The target is a DUF559 domain-containing protein from Hyphomicrobiales.

Target sequence: MQGEPVRYQPPASHRSHAREMRKDATKAENLLWQAVRRSQLEGLSFRRQYPLDGYILDFVCFRPKLIVEVDGGQHAGSASDTRRDAHFRQNGFTVLRFWNDDVVRNIDGVCAQILAAVGKRR

Starting binder sequence: QDEDRAVVLILAFMLRILRREERRTGSAEYRQLAAELERFYRAAKRDPGSVDRRRVREILSRALERSTRRGAARAFYRFFAQ

Co-folded model of the target and the binder:
Amino acid sequence: MQGEPVRYQPPASHRSHAREMRKDATKAENLLWQAVRRSQLEGLSFRRQYPLDGYILDFVCFRPKLIVEVDGGQHAGSASDTRRDAHFRQNGFTVLRFWNDDVVRNIDGVCAQILAAVGKRR
Amino acid sequence: QDEDRAVVLILAFMLRILRREERRTGSAEYRQLAAELERFYRAAKRDPGSVDRRRVREILSRALERSTRRGAARAFYRFFAQ
């Protein structure tokens, strides 16, 4: 037990790893929220942690219909994500997913892809 | 109509990025690119279909060559390449 790199002594190493992943996810989600809140991304109105159709969405805009999810990699490509995304795409939403690292390292590029998606809806 | 809206939004956002890079770097080229893009932005607000997409791509290509924030310019380049 020791982690010389750890500032705390968790009961197990897996718990310490899970805490770091949660911190990264919270950091990325907060960074994206700071970029989109109060309609500051070119007038798009986003809600965060929004319950809809039995799911909780990281970010949703209704006009145009956009969903943005920020993934930490723990269930990337899961069957549950596939069903969720298909459901909302069938209901007219464009669904975008970004990795936590992409949000943290390149928030301007993430915002650019969100804006580009407005013009590519099908 | 959704594409027209996206054109205006994208130009506004790119202009903010170019102005930020001009302030950070002092680059006369960023100042010139931003001024040119601002003309397209003003025209697009009146008529998004009037935007010369090839010229916007040229501006983005110059920005890509000089910018450490290439992700935004690359995404917008692809939007205007269709």

All structures and binding effects here come from computation, not from measurement.

Problem: Does the binder mutation p.Arg16Pro improve binding to the target?

Solution: No, it makes predicted binding worse. Proline may disrupt helix 1, but neither this design nor the starting one docks reliably, so contacts cannot confirm that. The starting binder remains the current lead.

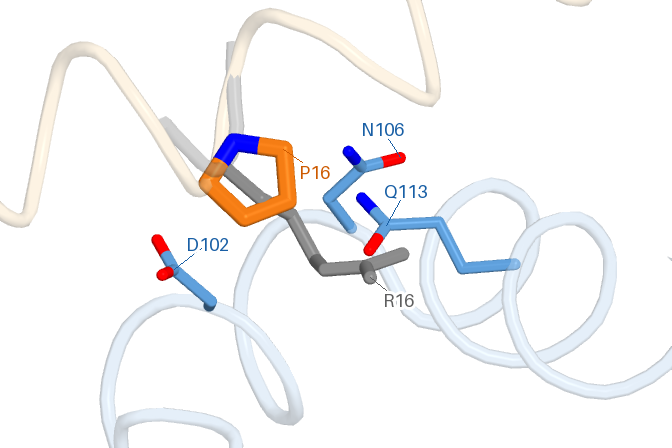
p.Arg16Pro, with the old binder overlaid on the new pose, shows the old side chain in gray, the new in orange, and target Asp102, Asn106 and Gln113 in blue. Only one of the repeated predictions is pictured each time, with dashes for its possible hydrogen bonds; some don't hold up in repeat predictions, and the text doesn't count them.

Problem: Were the binder to carry p.Arg16Asn, how would it fare?

Solution: Likely worse than the current lead. Asparagine is shorter, uncharged and less suited to a helix, though with the binder's placement still uncertain, the cause stays open.

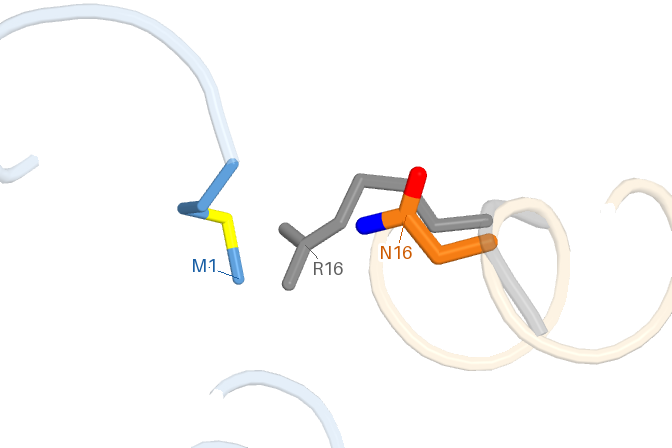
p.Arg16Asn appears with target Met1, the old binder overlaid on the new pose.

Problem: Does p.Ile10Leu reduce binding?

Solution: No, it increases predicted binding. The binder now takes a defined position, with Leu10 of helix 1 against the target's helical Ala112, Leu115 and Ala116. Leucine branches farther from the backbone than isoleucine, which may suit both its own helix and this nonpolar patch. This design becomes the current lead.

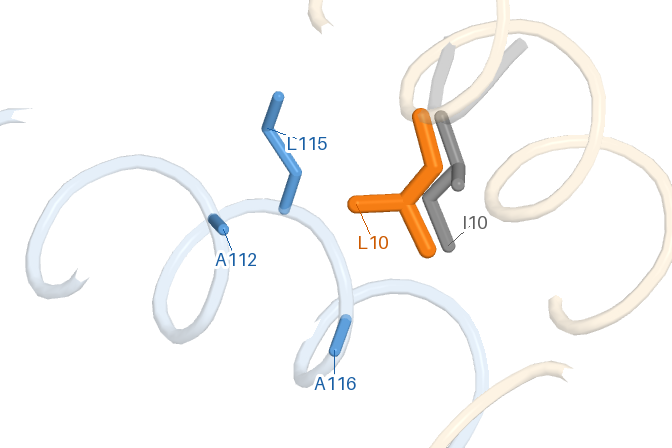
p.Ile10Leu is shown with target Ala112, Leu115 and Ala116.

Problem: Consider p.Phe13Trp. Does it raise, lower or preserve binding?

Solution: It lowers predicted binding. The binder's Phe13, on helix 1, nestles among target Leu41, Glu42, Asp108, Cys111, Ala112 and Leu115. With tryptophan the docking becomes uncertain, suggesting that the larger ring does not fit this pocket.

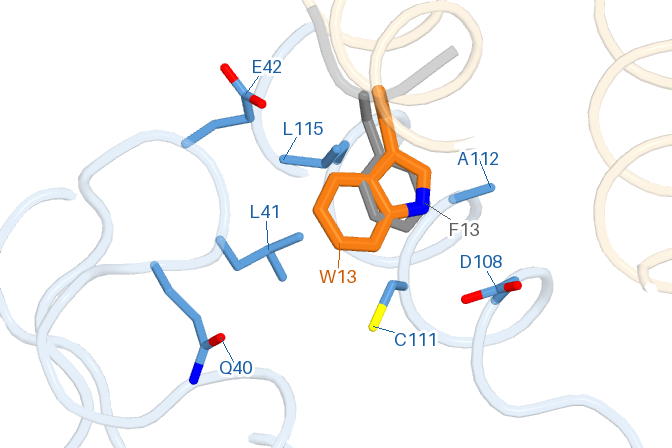
p.Phe13Trp is shown with target Gln40, Leu41, Glu42, Asp108, Cys111, Ala112 and Leu115.

Problem: For p.Gln1Glu/p.Leu9Tyr/p.Arg16Asn, which way does binding move, if at all?

Solution: Sharply downward, by prediction, and no clear placement survives. In the current lead, Gln1 makes no lasting contact, Leu9 rests on target Glu42, Leu115 and Val118, and Arg16 hydrogen-bonds to the backbone of target Gln40. Tyrosine may crowd its site and asparagine may fall short of that bond, but their effects cannot be separated.

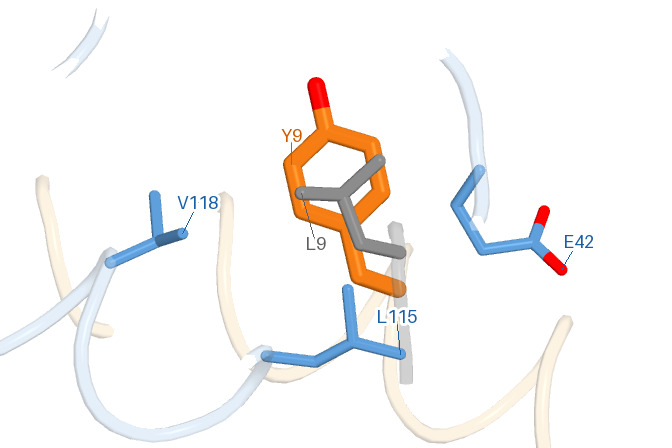
p.Leu9Tyr, overlaid on the earlier pose, appears with target Glu42, Leu115 and Val118.

Problem: Is binding better after p.Asp2Asn/p.Glu3Ala/p.Phe13Trp, or not?

Solution: It is not: the prediction is far worse, with no reliable docking. Before the change, the binder's Asp2 lies against target Gly119, which Glu3 grazes. Tryptophan already hurts alone in the Phe13 pocket, and removing acidic residues that can stabilize the start of a helix may add to the damage.

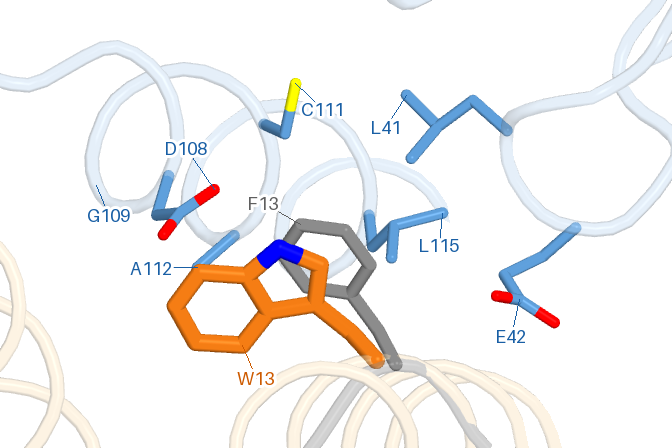
p.Phe13Trp, overlaid on the earlier pose, appears with target residues including Leu41, Cys111 and Leu115.

Problem: Does p.Ala75Val improve binding?

Solution: Yes, predicted binding improves. On binder helix 4, Ala75 touches target Ala112, whereas valine also reaches Gln113. The added nonpolar bulk seems to outweigh the loss of packing between binder Phe79 and target Ala116. Val75 joins Leu10 in the current lead.

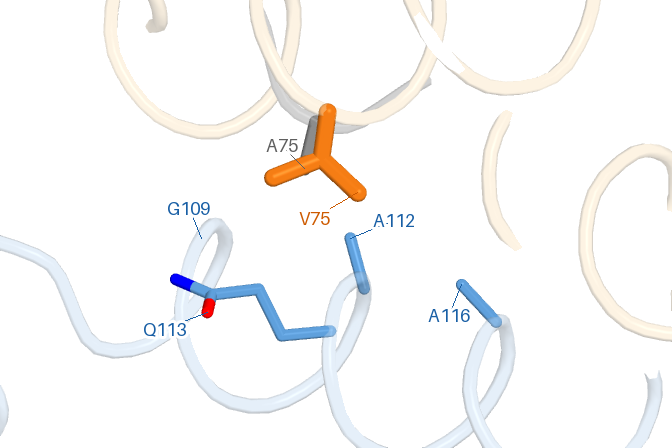
p.Ala75Val is shown with target Gly109, Ala112, Gln113 and Ala116.

Problem: Were the binder to carry p.Leu9Tyr/p.Arg53Tyr/p.Val75Ala, how would it fare?

Solution: Likely far worse than the current lead, and its placement becomes unclear. The design gives up Val75's reach to target Gln113 and again puts a bulky ring where Leu9 meets target Glu42, Leu115 and Val118. Both are plausible causes, while Arg53, on helix 3, has no stable contact to lose.

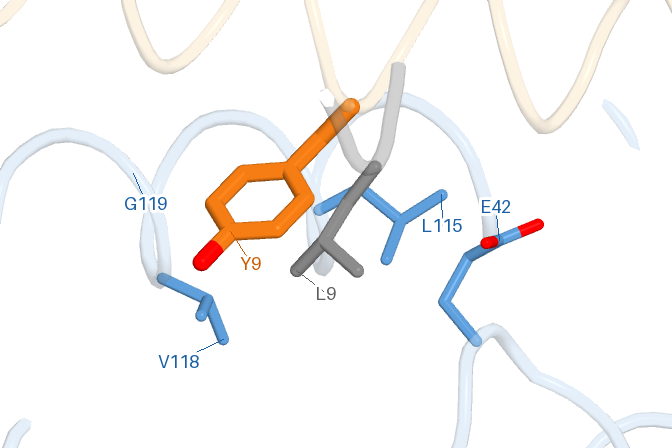
p.Leu9Tyr is shown with target Glu42, Leu115, Val118 and Gly119.

Problem: Does p.Met14Ala/p.Ser61Ala reduce binding?

Solution: No, computed binding increases. Neither binder position engages the target steadily before or after, so contacts do not explain the gain. Alanine favors helices and may steady helices 1 and 3. Both mutations enter the current lead.

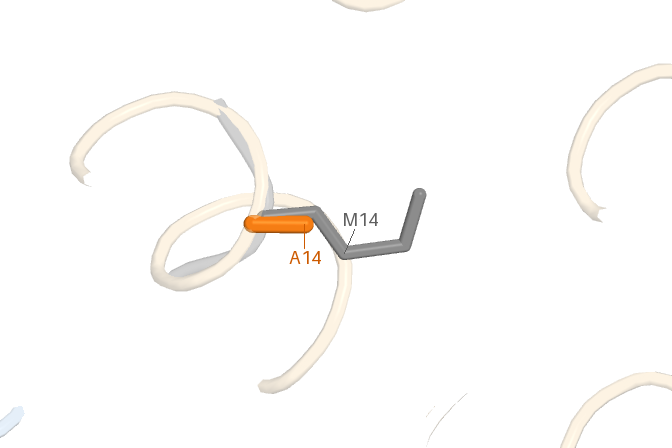
p.Met14Ala is shown with no target residue close enough to draw.

Problem: Consider p.Leu10Ile. Does it raise, lower or preserve binding?

Solution: It lowers predicted binding. Isoleucine keeps the contacts with target Ala112 and Ala116 but loses Leu115. Since the two side chains are equal in size and similarly nonpolar, shape is probably what matters here.

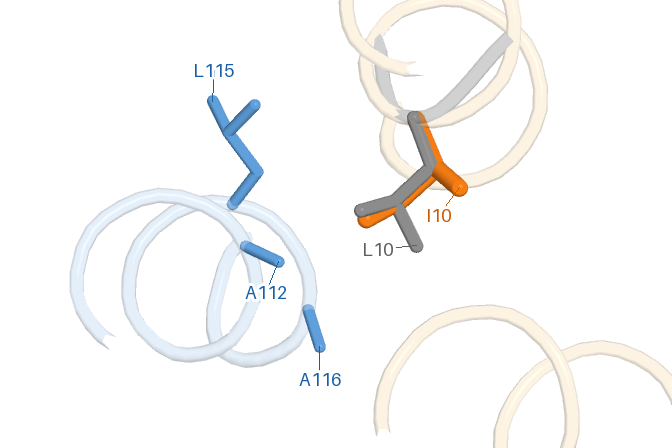
p.Leu10Ile is shown with target Ala112, Leu115 and Ala116.

Problem: For p.Leu18Ile/p.Glu22Ala, what is the direction of any change in binding?

Solution: Downward: modelled binding deteriorates. Neither helix 1 position holds onto the target in either design. Yet binder Arg5 loses target Val118 and binder Leu10 loses target Leu115, while binder Ala6 gains target Gly119. Mutations away from the interface may thus shift how the helix sits.

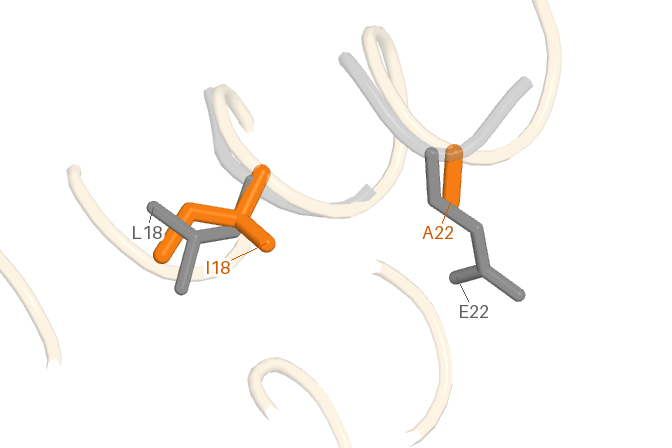
p.Leu18Ile/p.Glu22Ala is shown with no target residue near enough to draw.

Problem: Is binding better after p.Leu10Ile/p.Glu65Tyr/p.Val75Ala, or not?

Solution: No, it is predicted to be much worse, without a dependable docking. Leu10 and Val75, which both grip the target helix around Ala112, are each favored individually, so reversing them together probably explains much of the loss. Glu65, on binder helix 3, has no regular partner on the target.

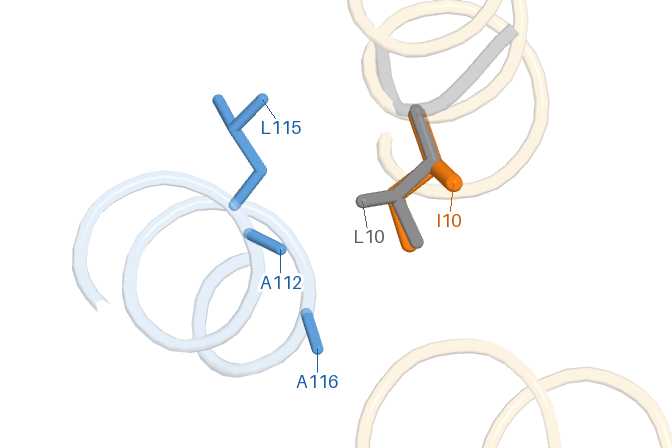
p.Leu10Ile appears beside target Ala112, Leu115 and Ala116.

Problem: Does p.Ile17Val/p.Gly49Arg improve binding?

Solution: No, it makes predicted binding worse. Ile17 of binder helix 1 leans on target Asp108, which the shorter valine only brushes. Position 49 forms no lasting contact either way, but its loop may need glycine's flexibility, so either mutation could be responsible.

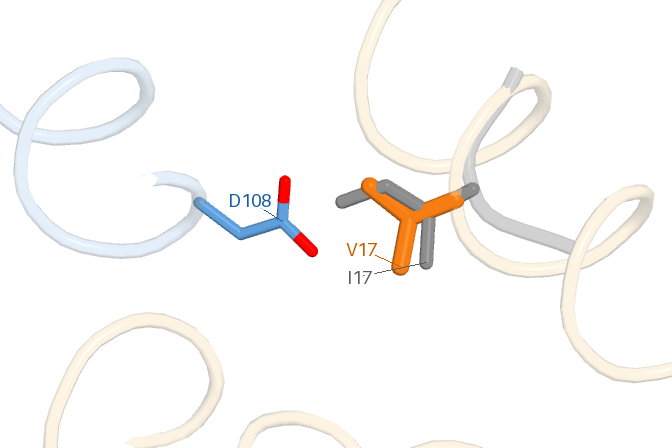
p.Ile17Val is shown with target Asp108.

Problem: Were the binder to carry p.Phe13Tyr/p.Ile17Val/p.Arg69Asp, how would it fare?

Solution: Likely far worse than the current lead, with no settled position on the target. Tyrosine brings a hydroxyl to Phe13's largely nonpolar pocket, and valine shortens Ile17's reach toward target Asp108. The binder's loop residue Arg69 also skims Asp108, which could repel an aspartate. Any of these may contribute.

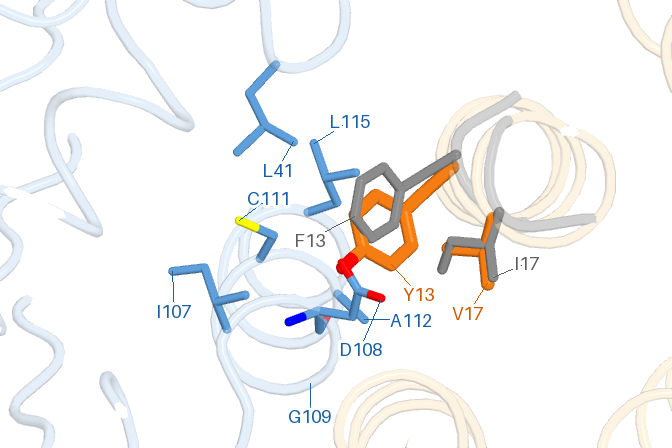
p.Phe13Tyr/p.Ile17Val, overlaid on the earlier pose, appears with target residues including Leu41, Asp108, Cys111 and Leu115.

Problem: Does p.Leu9Lys/p.Gly71Ile reduce binding?

Solution: Yes, predicted binding falls steeply and the docking becomes unreliable. Lysine puts a charge where binder Leu9 covers the target's nonpolar Leu115 and Val118. Gly71, on binder helix 4, just grazes target Asn106 and Gly109, where isoleucine may lack room.

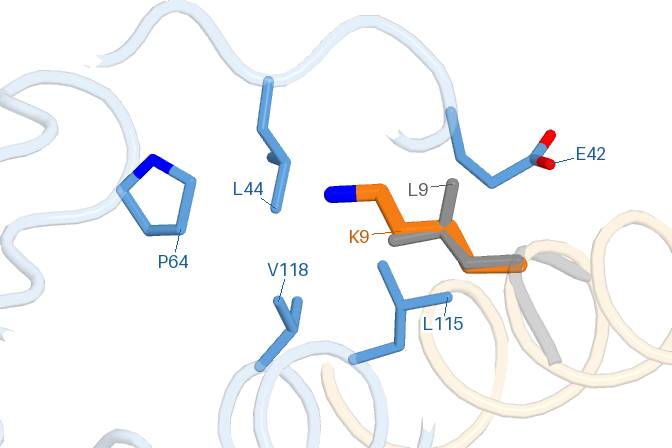
p.Leu9Lys, overlaid on the earlier pose, appears with target Glu42, Leu44, Pro64, Leu115 and Val118.

Problem: Consider p.Phe79Gln. Does it raise, lower or preserve binding?

Solution: It greatly lowers predicted binding. Phe79, on binder helix 4, touches target Ala116 only lightly, and glutamine loses even that. On helix 1, Arg5 and Leu10 lose target Val118 and Leu115 respectively, while Arg5 and Ala6 settle against target Gly119. The aromatic ring may therefore help hold helix 1 in position.

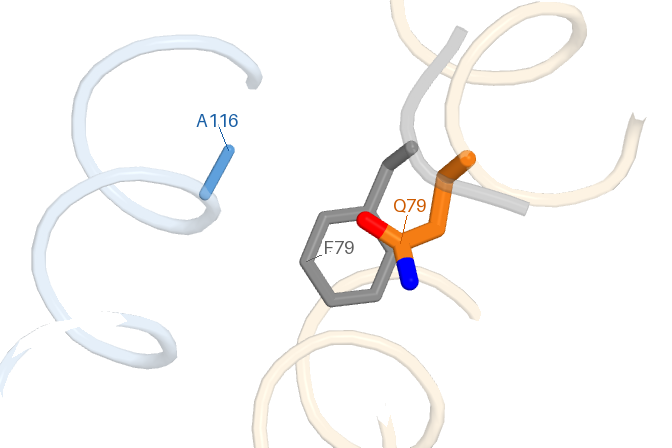
p.Phe79Gln is shown with target Ala116.

Problem: For p.Asp2Pro/p.Arg5Ile/p.Ala72Val, which way does binding move, if at all?

Solution: Far downward, by prediction, leaving the placement uncertain. In the current lead, Asp2 brushes the target loop at Val118 and Gly119, Arg5 lies along Val118, and Ala72 of helix 4 sits against target Asp108. Isoleucine and valine branch near the backbone and may fit poorly there, but no mutation here is tested alone.

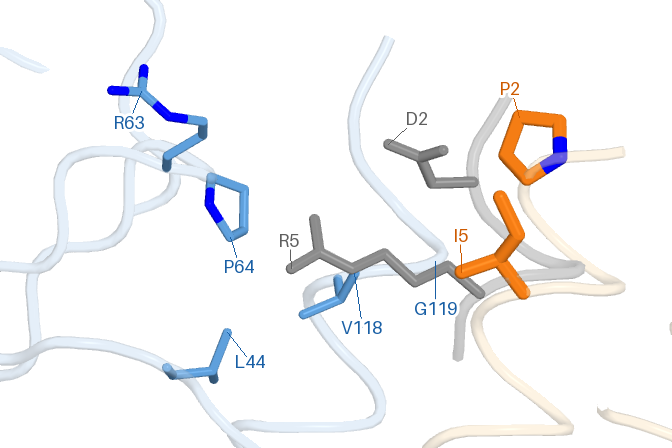
p.Asp2Pro/p.Arg5Ile, overlaid on the earlier pose, appears with target Leu44, Arg63, Pro64, Val118 and Gly119.

Problem: Is binding better after p.Leu15Ala/p.Arg69Asn/p.Phe76Met, or not?

Solution: Better, yes, according to the prediction. The binder's Asn69 sits more closely against target Asp108 than arginine does, Met76 touches target Ala112 more lightly than phenylalanine, and position 15 still has no steady contact. Binder Arg16 gains a salt bridge to target Glu42, and binder Phe79 regains its packing against target Ala116. The smaller side chains may let the helices settle, though none can take sole credit. All three are kept.

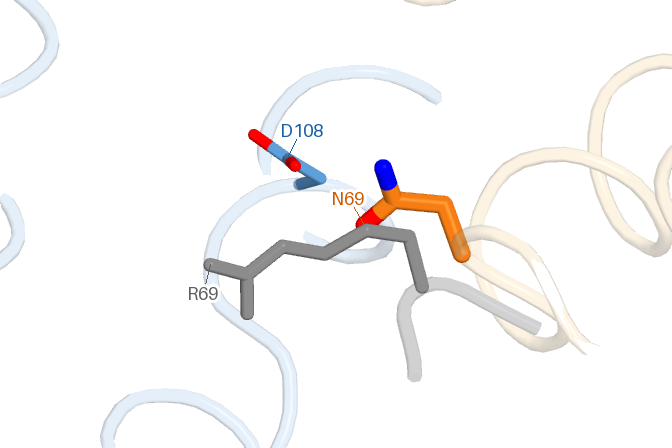
p.Arg69Asn is shown with target Asp108.

The best design overall carries p.Ile10Leu/p.Met14Ala/p.Leu15Ala/p.Ser61Ala/p.Arg69Asn/p.Ala75Val/p.Phe76Met. It is predicted to bind far better than the starting binder, through a confidently modelled interface.

Final binder sequence: QDEDRAVVLLLAFAARILRREERRTGSAEYRQLAAELERFYRAAKRDPGSVDRRRVREILARALERSTNRGAARVMYRFFAQ

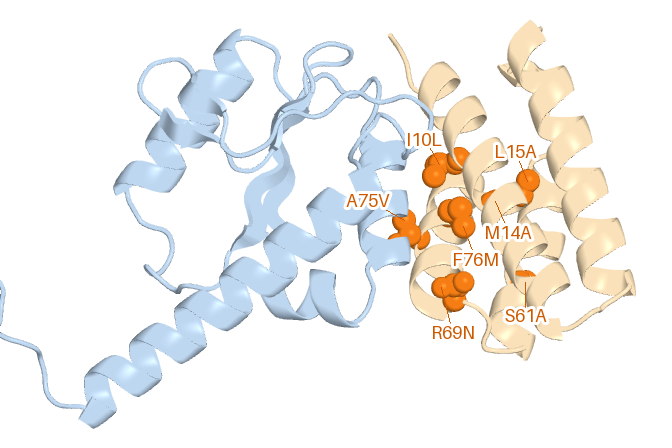
The final complex shows the target in pale blue, the binder in pale orange and the mutated side chains as orange spheres.

What does this target want from a binder? The predictions favor a nonpolar face on helix 1: Phe13 in the pocket between the target's Leu41 loop and Cys111 helix, Leu9 over target Leu115 and Val118, and Leu10 across target Ala112, Leu115 and Ala116. Long, positive side chains flank this face, with Arg5 along target Val118, Arg16 bonding to target Gln40 and Glu42, and Arg20 forming a salt bridge with target Asp108. The binder's compact Asn69 and Ala72 also meet Asp108, while Val75 and the aromatic Phe79 add packing along the target helix.

The predictions disfavor isoleucine at binder position 10, tryptophan at 13, proline or asparagine at 16, alanine at 75 and glutamine at 79. Bulky or charged residues at 9, tyrosine at 13 and branched residues at 71 or 72 also look unfavorable, though that evidence comes only from combined mutations.